A site that combines an exposed strand edge, hydrophobic side chains and scattered charges asks a binder to satisfy backbone hydrogen bonds and cover nonpolar surface without stranding charged groups. The catalytic subunit of molybdopterin synthase from Chlorobiaceae presented such a site. All structures and outcomes described here were computed, and none was measured experimentally.

Target sequence: MISAHITIDRIDSWEFDMAASGSLGAELRFNGIVRDMEAGNRIGALHYEHYEGMAEQELRRIAGMAVERFSLEALHCVHRVGSIPVGESAVVVLVRSKHRGESLQALAWFMDELKQVVPIWKVGSSPA

Starting minibinder, 68 residues: MIKIELTSKELEEFVEEAQEILEELAKDGELKIFILARLYDIDTGEYYRAWFFEENGKAKYRFQKIEF

Structure prediction before any mutation:
Amino acid sequence: MISAHITIDRIDSWEFDMAASGSLGAELRFNGIVRDMEAGNRIGALHYEHYEGMAEQELRRIAGMAVERFSLEALHCVHRVGSIPVGESAVVVLVRSKHRGESLQALAWFMDELKQVVPIWKVGSSPA
Amino acid sequence: MIKIELTSKELEEFVEEAQEILEELAKDGELKIFILARLYDIDTGEYYRAWFFEENGKAKYRFQKIEF
């Protein structure tokens, strides 16, 4: 099962629509939170843009690849764009798997792919 | 509710692996990393909520026992 979303809204407490499961496995919730420092300078926000339509499609595509490669039960992702204040989440990823190691490896792989292929990019920052 | 069933040894290995991956993901990132996991130790019968986070580039973790 996969989902992928892009939004300008706050995602810190984003809840994914998921079926209940009693099976053995791992569930990990990854949060990438905006740091207060960029290249040695204090900042108050990061600014992200995206290629509308395509960014969400690519995010969904790599979510599907992760599920297949690592035999996951689910991968759900939401990425925030626009102006994101320090201390707020830029990305949330939820991974479910039957095996503990696969969920961690899948998360690492997915985040690396996201950085490389998904057309979401930082365009600047605001001072503190 | 989803649970992760692990022996106590597997739980220790999971913690080590999670810290390594967290440090790798945080290495060149503009983002602080935080991972929440739900775990079950089959040797003790205890449920845990585990938080993995970084401070000054160093991975750290915290467990909280869950009662049902």
């Amino acid at each position: 099962m996969i989902s992928a979303h892009i939004t300008i809204d706050r995602i810190d407490s984003w809840e994914f629509d998921m079926a209940a499961s009693g099976s053995l496995g791992a569930e990990l919730r990854f949060n990438g939170i905006v740091r207060d420092m960029e290249a040695g300078n204090r900042i108050g926000a990061l600014h992200y843009e995206h290629y509308e339509g395509m960014a969400e499609q690519e995010l969904r595509r790599i979510a599907g690849m992760a599920v297949e490669r690592f035999s996951l039960e689910a991968l759900h992702c939401v990425h925030r764009v626009g102006s994101i204040p320090v201390g707020e989440s830029a990305v949330v990823v939820l991974v479910r798997s039957k095996h503990r190691g696969e969920s961690l490896q899948a998360l690492a792989w997915f985040m690396d792919e996201l950085k490389q292929v998904v057309p979401i990019w930082k365009v600047g920052s605001s001072p503190a | 509710m989803i649970k992760i069933e692990l022996t106590s040894k597997e739980l220790e290995e999971f913690v080590e692996e999670a810290q390594e991956i967290l440090e790798e993901l945080a290495k060149d990132g503009e983002l602080k990393i935080f991972i929440l996991a739900r775990l079950y130790d089959i040797d003790t019968g205890e449920y845990y909520r585990a938080w993995f986070f970084e401070e000054n580039g160093k991975a750290k973790y915290r467990f909280q026992k869950i009662e049902f």

In the starting model, the binder's second strand paired with target Arg29, Asn31 and Ile33, while its first helix ran from target Arg100 past Leu104 to Met111. Each variant was made from the working design, the best so far, and compared with it.

The first variant combined Glu5 to Asp, Ala18 to Leu, Leu31 to Ile and Arg38 to Leu, and ranked worse. Ala18 had rested against target Leu104, and Leu31 against target Gly32, Ile33, Val34 and Ala90. Reshaping either side chain may have spoiled the fit, but the variant could not be placed reliably and no cause was isolated.

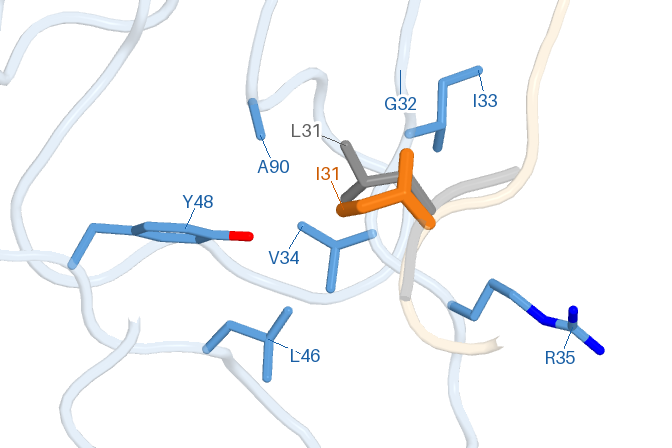
Leu31 to Ile near target Gly32, Ile33, Val34 and Ala90, with the old side chain gray, the new one orange and target residues blue. Only one of the repeated predictions is pictured each time, with dashes for its possible hydrogen bonds; only those that persist from model to model count as bonds in the text.

Glu10 to Asp was predicted to be helpful and was carried forward. The shorter acid kept both the packing and the salt bridge with target Arg100, so the contacts did not explain the gain.

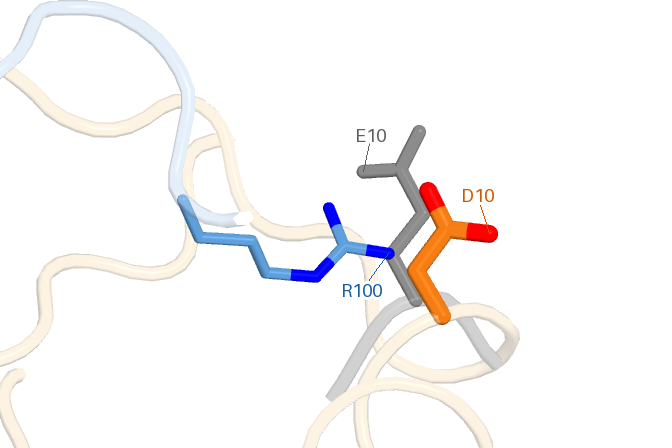
Glu10 to Asp beside target Arg100.

Glu54 to Asp ranked far worse, leaving no dependable binding geometry. Glu54, on the binder's third strand, had formed a salt bridge with target Arg35, which an acid shorter by one methylene may have been unable to reach.

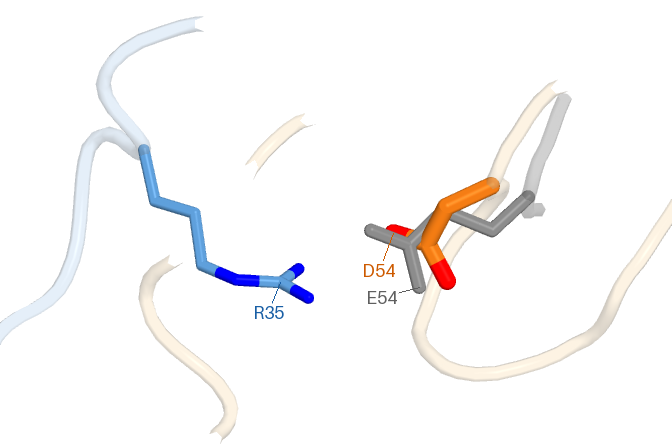
Glu54 to Asp near target Arg35, overlaid on the earlier pose.

Leu25 to Phe with Arg38 to Leu was predicted to be very harmful. Helical Leu25 had contacted target Phe30 and Met111, while Arg38 had made a backbone hydrogen bond and a salt bridge with target Glu27. No reliable complex emerged; crowding by the ring and loss of the charge were both plausible causes.

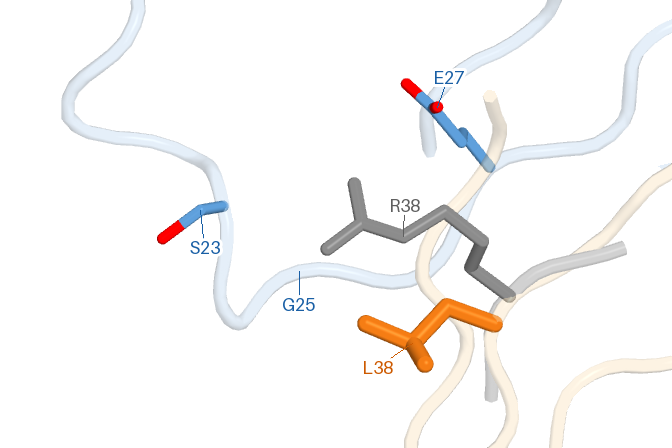
Arg38 to Leu near target Ser23, Gly25 and Glu27, overlaid on the earlier pose.

For Ile4 to Leu, Ile33 to Gly, Ile35 to Asn and Arg38 to Leu together, the predicted effect was strongly negative. Binder Ile33 and Ile35 had covered target Phe30, with Ile35 also reaching target Leu28. Glycine and asparagine probably offered less nonpolar surface and a less stable strand, although the pose was uncertain and the replacements could not be separated.

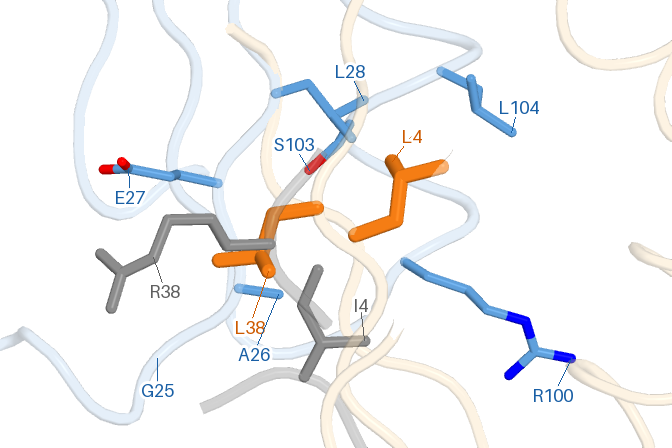
Arg38 to Leu and Ile4 to Leu near target Ala26, Glu27 and Arg100, overlaid on the earlier pose.

Ile4 to Met with Phe34 to Leu ranked better, and both entered the working design. Met4 gave up steady contact with target Ala26 and Arg100. Leu34 kept the backbone bonds to target Asn31 but shifted its packing from that residue to target Ile33, possibly a better aliphatic match. Neither replacement could be credited alone.

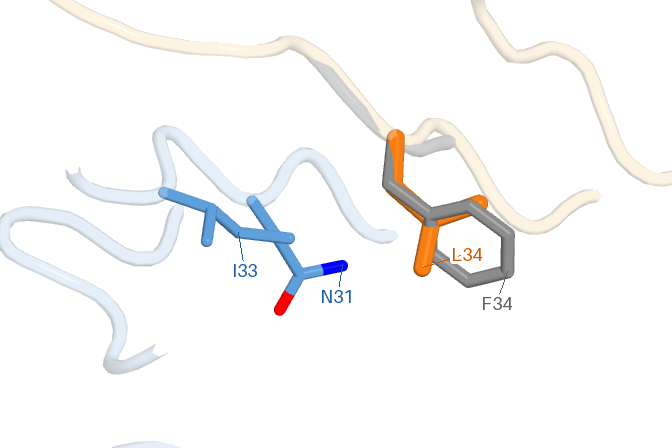
Phe34 to Leu beside target Asn31 and Ile33.

Leu31 to Asp was predicted to weaken binding greatly, and the binder lost its well-defined placement. This loop leucine had nestled among target Gly32, Ile33, Val34 and Ala90, where a carboxylate would probably shed water with little compensation.

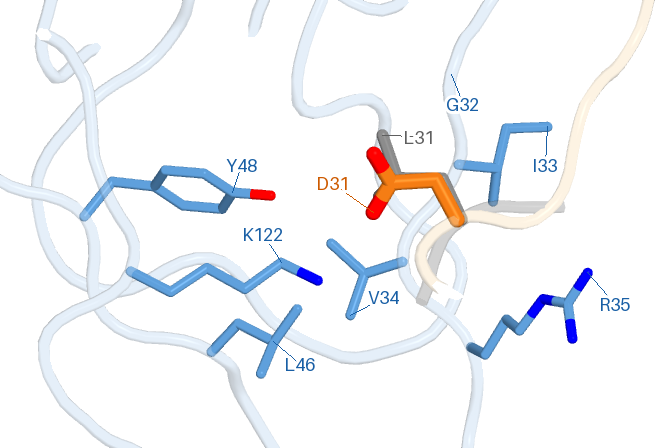
Leu31 to Asp near target Gly32, Ile33 and Val34.

Leu36 to Thr was predicted to be harmless but was not adopted. The backbone bond to target Arg29, which needs no particular side chain, persisted, although binder Leu34 lost its packing against target Ile33.

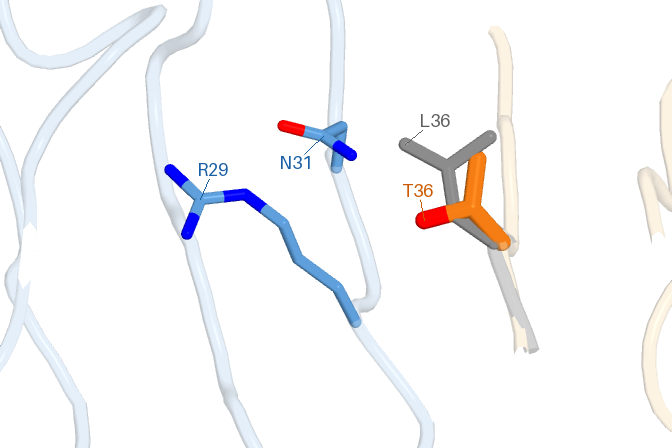
Leu36 to Thr beside target Arg29 and Asn31.

Phe53 to Tyr left the ranking about the same and was not kept. Neither ring at this third-strand position steadily contacted the target.

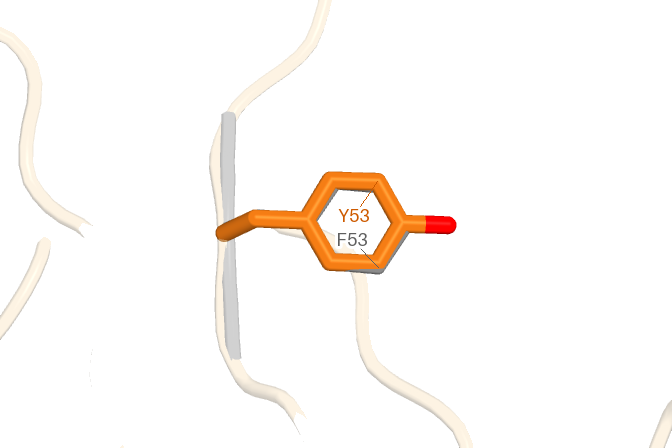
Phe53 to Tyr, with no target residue near enough to draw.

A variant carrying Met4 to Leu, Leu31 to Ile, Leu34 to Phe and Arg38 to His ranked worse. Ile31 made a backbone hydrogen bond to target Arg35 but no longer reached target Val34 or Ala90, and Phe34 traded packing against target Ile33 for Asn31. His38 retained the backbone bond to target Glu27. Poorer filling by the β-branched Ile31 was one possible contributor.

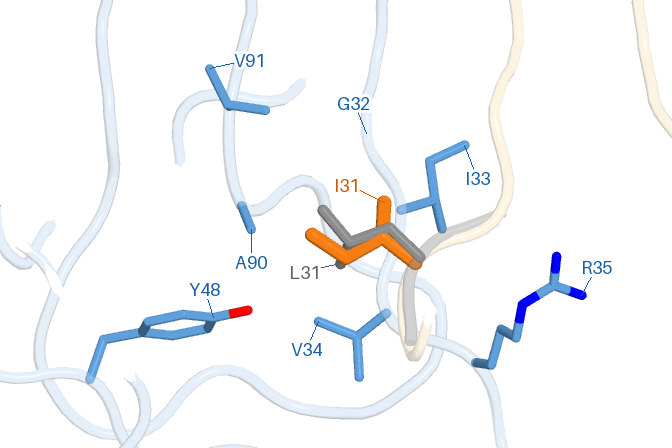
Leu31 to Ile near target Gly32, Ile33, Val34, Arg35 and Ala90.

Together, Lys3 to His, Ile21 to Val, Glu24 to His and Leu36 to Thr were predicted to strengthen binding, and all were retained. Glu24 had lacked a steady partner, whereas His24 lay against target Asp112 and hydrogen-bonded to it. Val21 still met target Leu104 and Ala108, Thr36 kept its backbone bond, and His3 only grazed target Gly25. Exchanging an acid for a hydrogen-bond donor beside Asp112 was a likely benefit, though it was not tested alone.

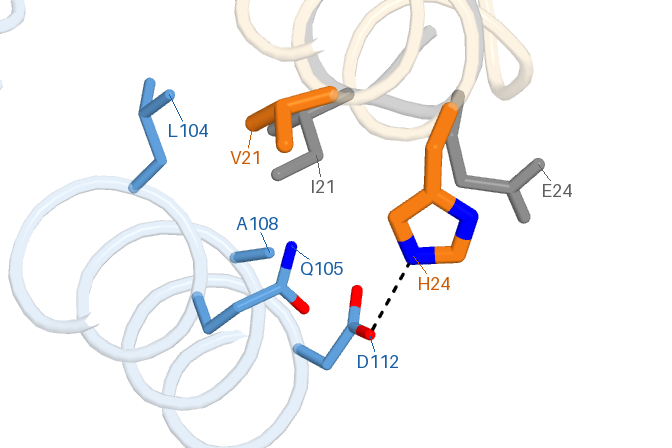
Ile21 to Val and Glu24 to His near target Leu104, Ala108 and Asp112.

The predicted effect of Leu25 to Gly was strongly negative. Leucine had spanned target Phe30, Ala108 and Met111, and glycine held none of these contacts. The replacement presumably uncovered the hydrophobic patch and may also have loosened the binder's helix.

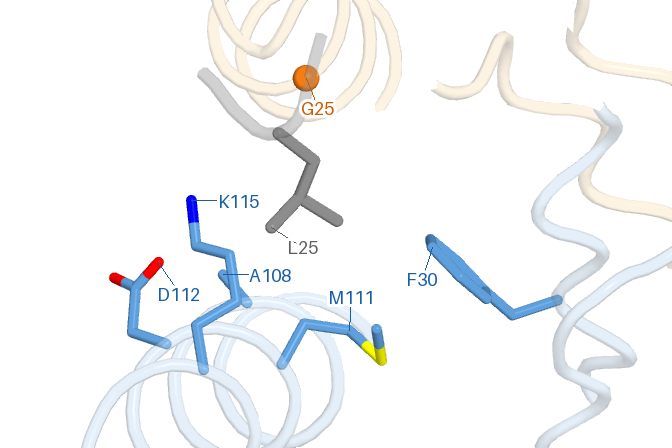
Leu25 to Gly facing target Phe30, Ala108 and Met111.

The reversion Asp10 to Glu ranked better and became part of the working design. Asp10 had formed a salt bridge with target Arg100, which Glu10 only brushed. Elsewhere, binder Phe14 gained target Leu28 and binder Leu25 gained target Leu107, while other nonpolar contacts disappeared. The preferred acid apparently depended on the surrounding sequence, for reasons the local contacts did not reveal.

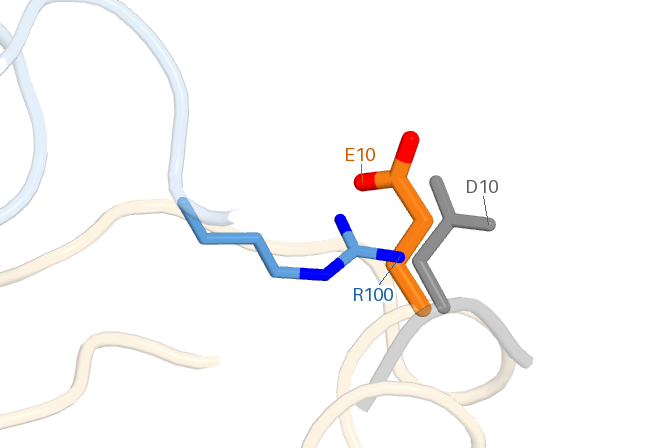
Asp10 to Glu beside target Arg100.

Combining Leu6 to Trp, Leu25 to Lys, Gly29 to Asp and Glu30 to Val was predicted to be very harmful. Lys25 exchanged packing against target Phe30, Leu107 and Met111 for a salt bridge with target Asp112, close to the like charge of target Lys115. Asp29 lost the backbone bond to target Arg35, and Val30 the salt bridge with target Lys122. New contacts, including Trp6 against target Arg100, apparently did not compensate.

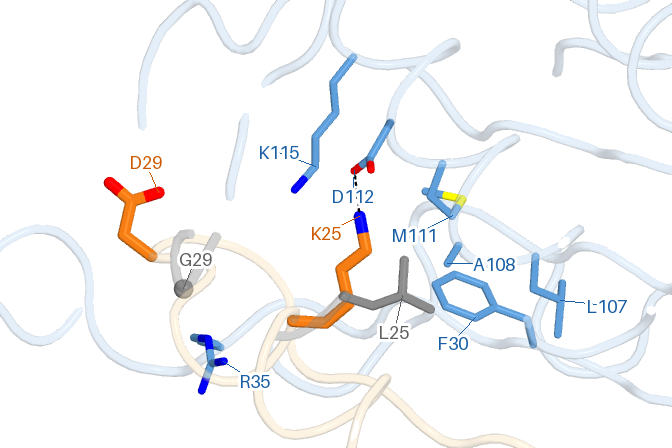
Leu25 to Lys and Gly29 to Asp near target Phe30, Arg35, Asp112 and Lys115.

Glu5 to Val had an essentially neutral predicted effect and was set aside. Glutamate had leaned on target Leu24, whereas valine only skimmed it and target Gly25, suggesting that this first-strand contact contributed little.

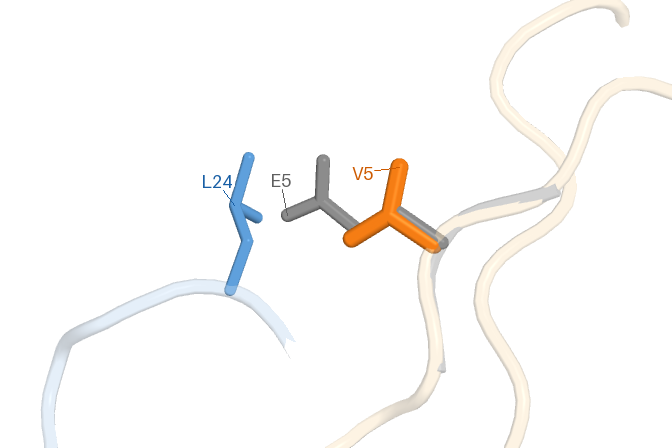
Glu5 to Val beside target Leu24.

Phe53 to Tyr, tried in the newer working design, again ranked about level and was not retained. The added hydroxyl found no steady partner on the target.

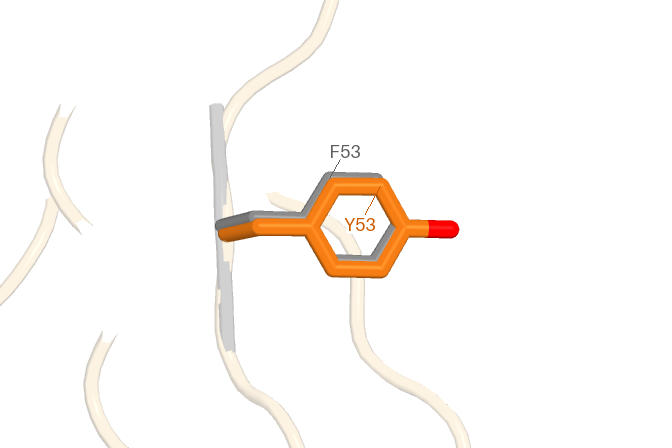
Phe53 to Tyr, with no target residue within drawing range.

Ile2 to Met, Leu31 to Phe, Lys32 to Tyr and Thr36 to Trp were jointly predicted to weaken binding. Phe31 reached target Tyr48 and Val91 but lost Val34, and Tyr32 lost contact with target Arg35. Met2 moved from target Arg96 to Glu27, and Trp36 added packing against target Arg29. The salt bridge from binder Glu30 to target Lys122 also disappeared, so the larger rings may have displaced the loop.

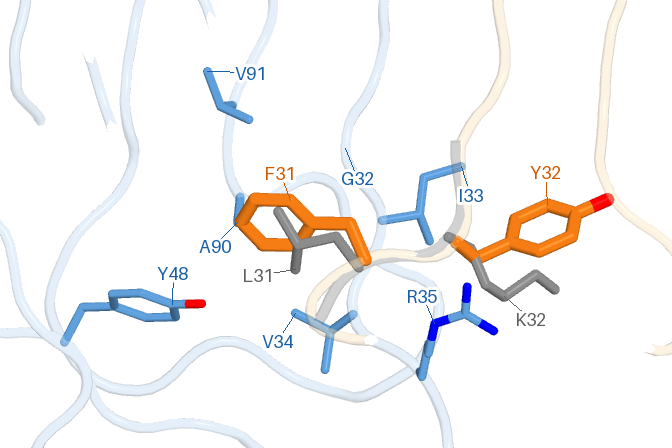
Leu31 to Phe and Lys32 to Tyr near target Ile33, Val34, Arg35, Tyr48 and Val91.

Glu5 to Leu was predicted to be harmless, and the working design stayed unchanged. Packing against target Leu24 gave way to glancing contact with target Ser23, Leu24 and Gly25, again consistent with a tolerant peripheral position.

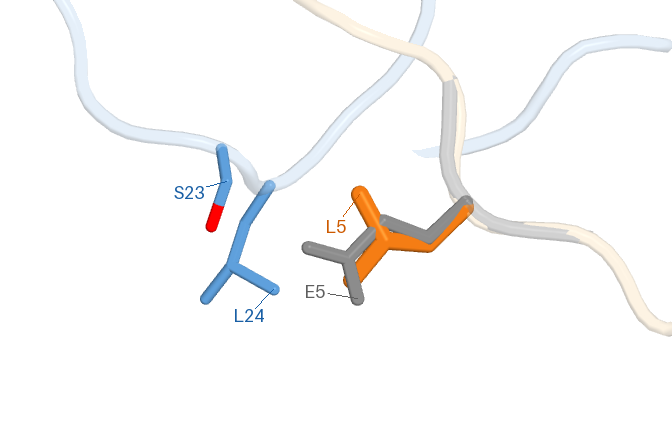
Glu5 to Leu beside target Ser23 and Leu24.

With Glu5 to Asp, Glu10 to Gln, Glu17 to Asn and Leu34 to Tyr, the variant ranked far worse. Tyr34 preserved the contacts with target Asn31 and Ile33, and Asp5 slipped off target Leu24. Gln10 lay against target Arg100, but the salt bridges to that arginine from binder positions 13 and 17 were lost. Reduced negative charge along the helix was a plausible, unisolated cause.

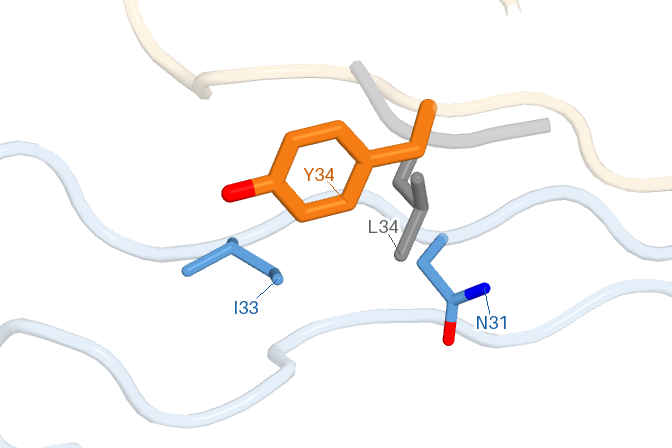
Leu34 to Tyr beside target Asn31 and Ile33.

The best design overall was the one produced by the Asp10 to Glu reversion. It ranked far better than the start, had a confidently predicted interface, and carried Lys3 to His, Ile4 to Met, Ile21 to Val, Glu24 to His, Phe34 to Leu and Leu36 to Thr.

Final sequence: MIHMELTSKELEEFVEEAQEVLEHLAKDGELKILITARLYDIDTGEYYRAWFFEENGKAKYRFQKIEF

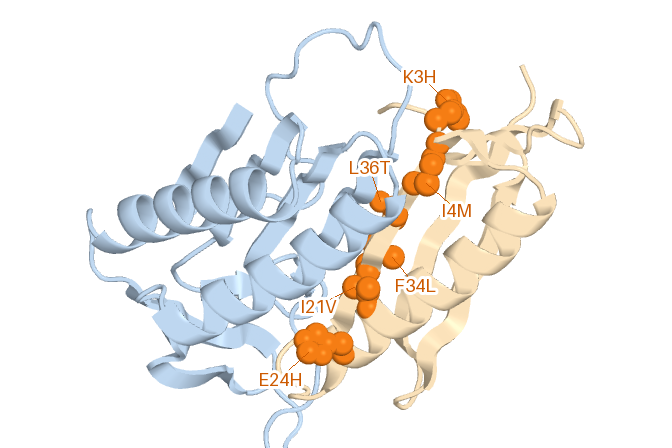
The final complex, with the target pale blue, the binder pale orange and side chains that differ from the start as orange spheres.

Overall, the predictions favored a binder strand paired through positions 32, 34 and 36 with target Ile33, Asn31 and Arg29, supported by aliphatic side chains. Single replacements made the clearest case for Leu25 against target Phe30 and Met111, Leu31 against target Val34 and Ala90, and the long acid Glu54 opposite target Arg35. Combined replacements gave less direct support to binder Ile33, Leu34 and Ile35, to His24 beside target Asp112, and to helix acids around target Arg100. Binder positions 5 and 53 tolerated the single replacements tried, as did position 36. The predictions disfavored removing the side chain at position 25, shortening Glu54, and variants that put a charge or an aromatic ring at position 25 or 31.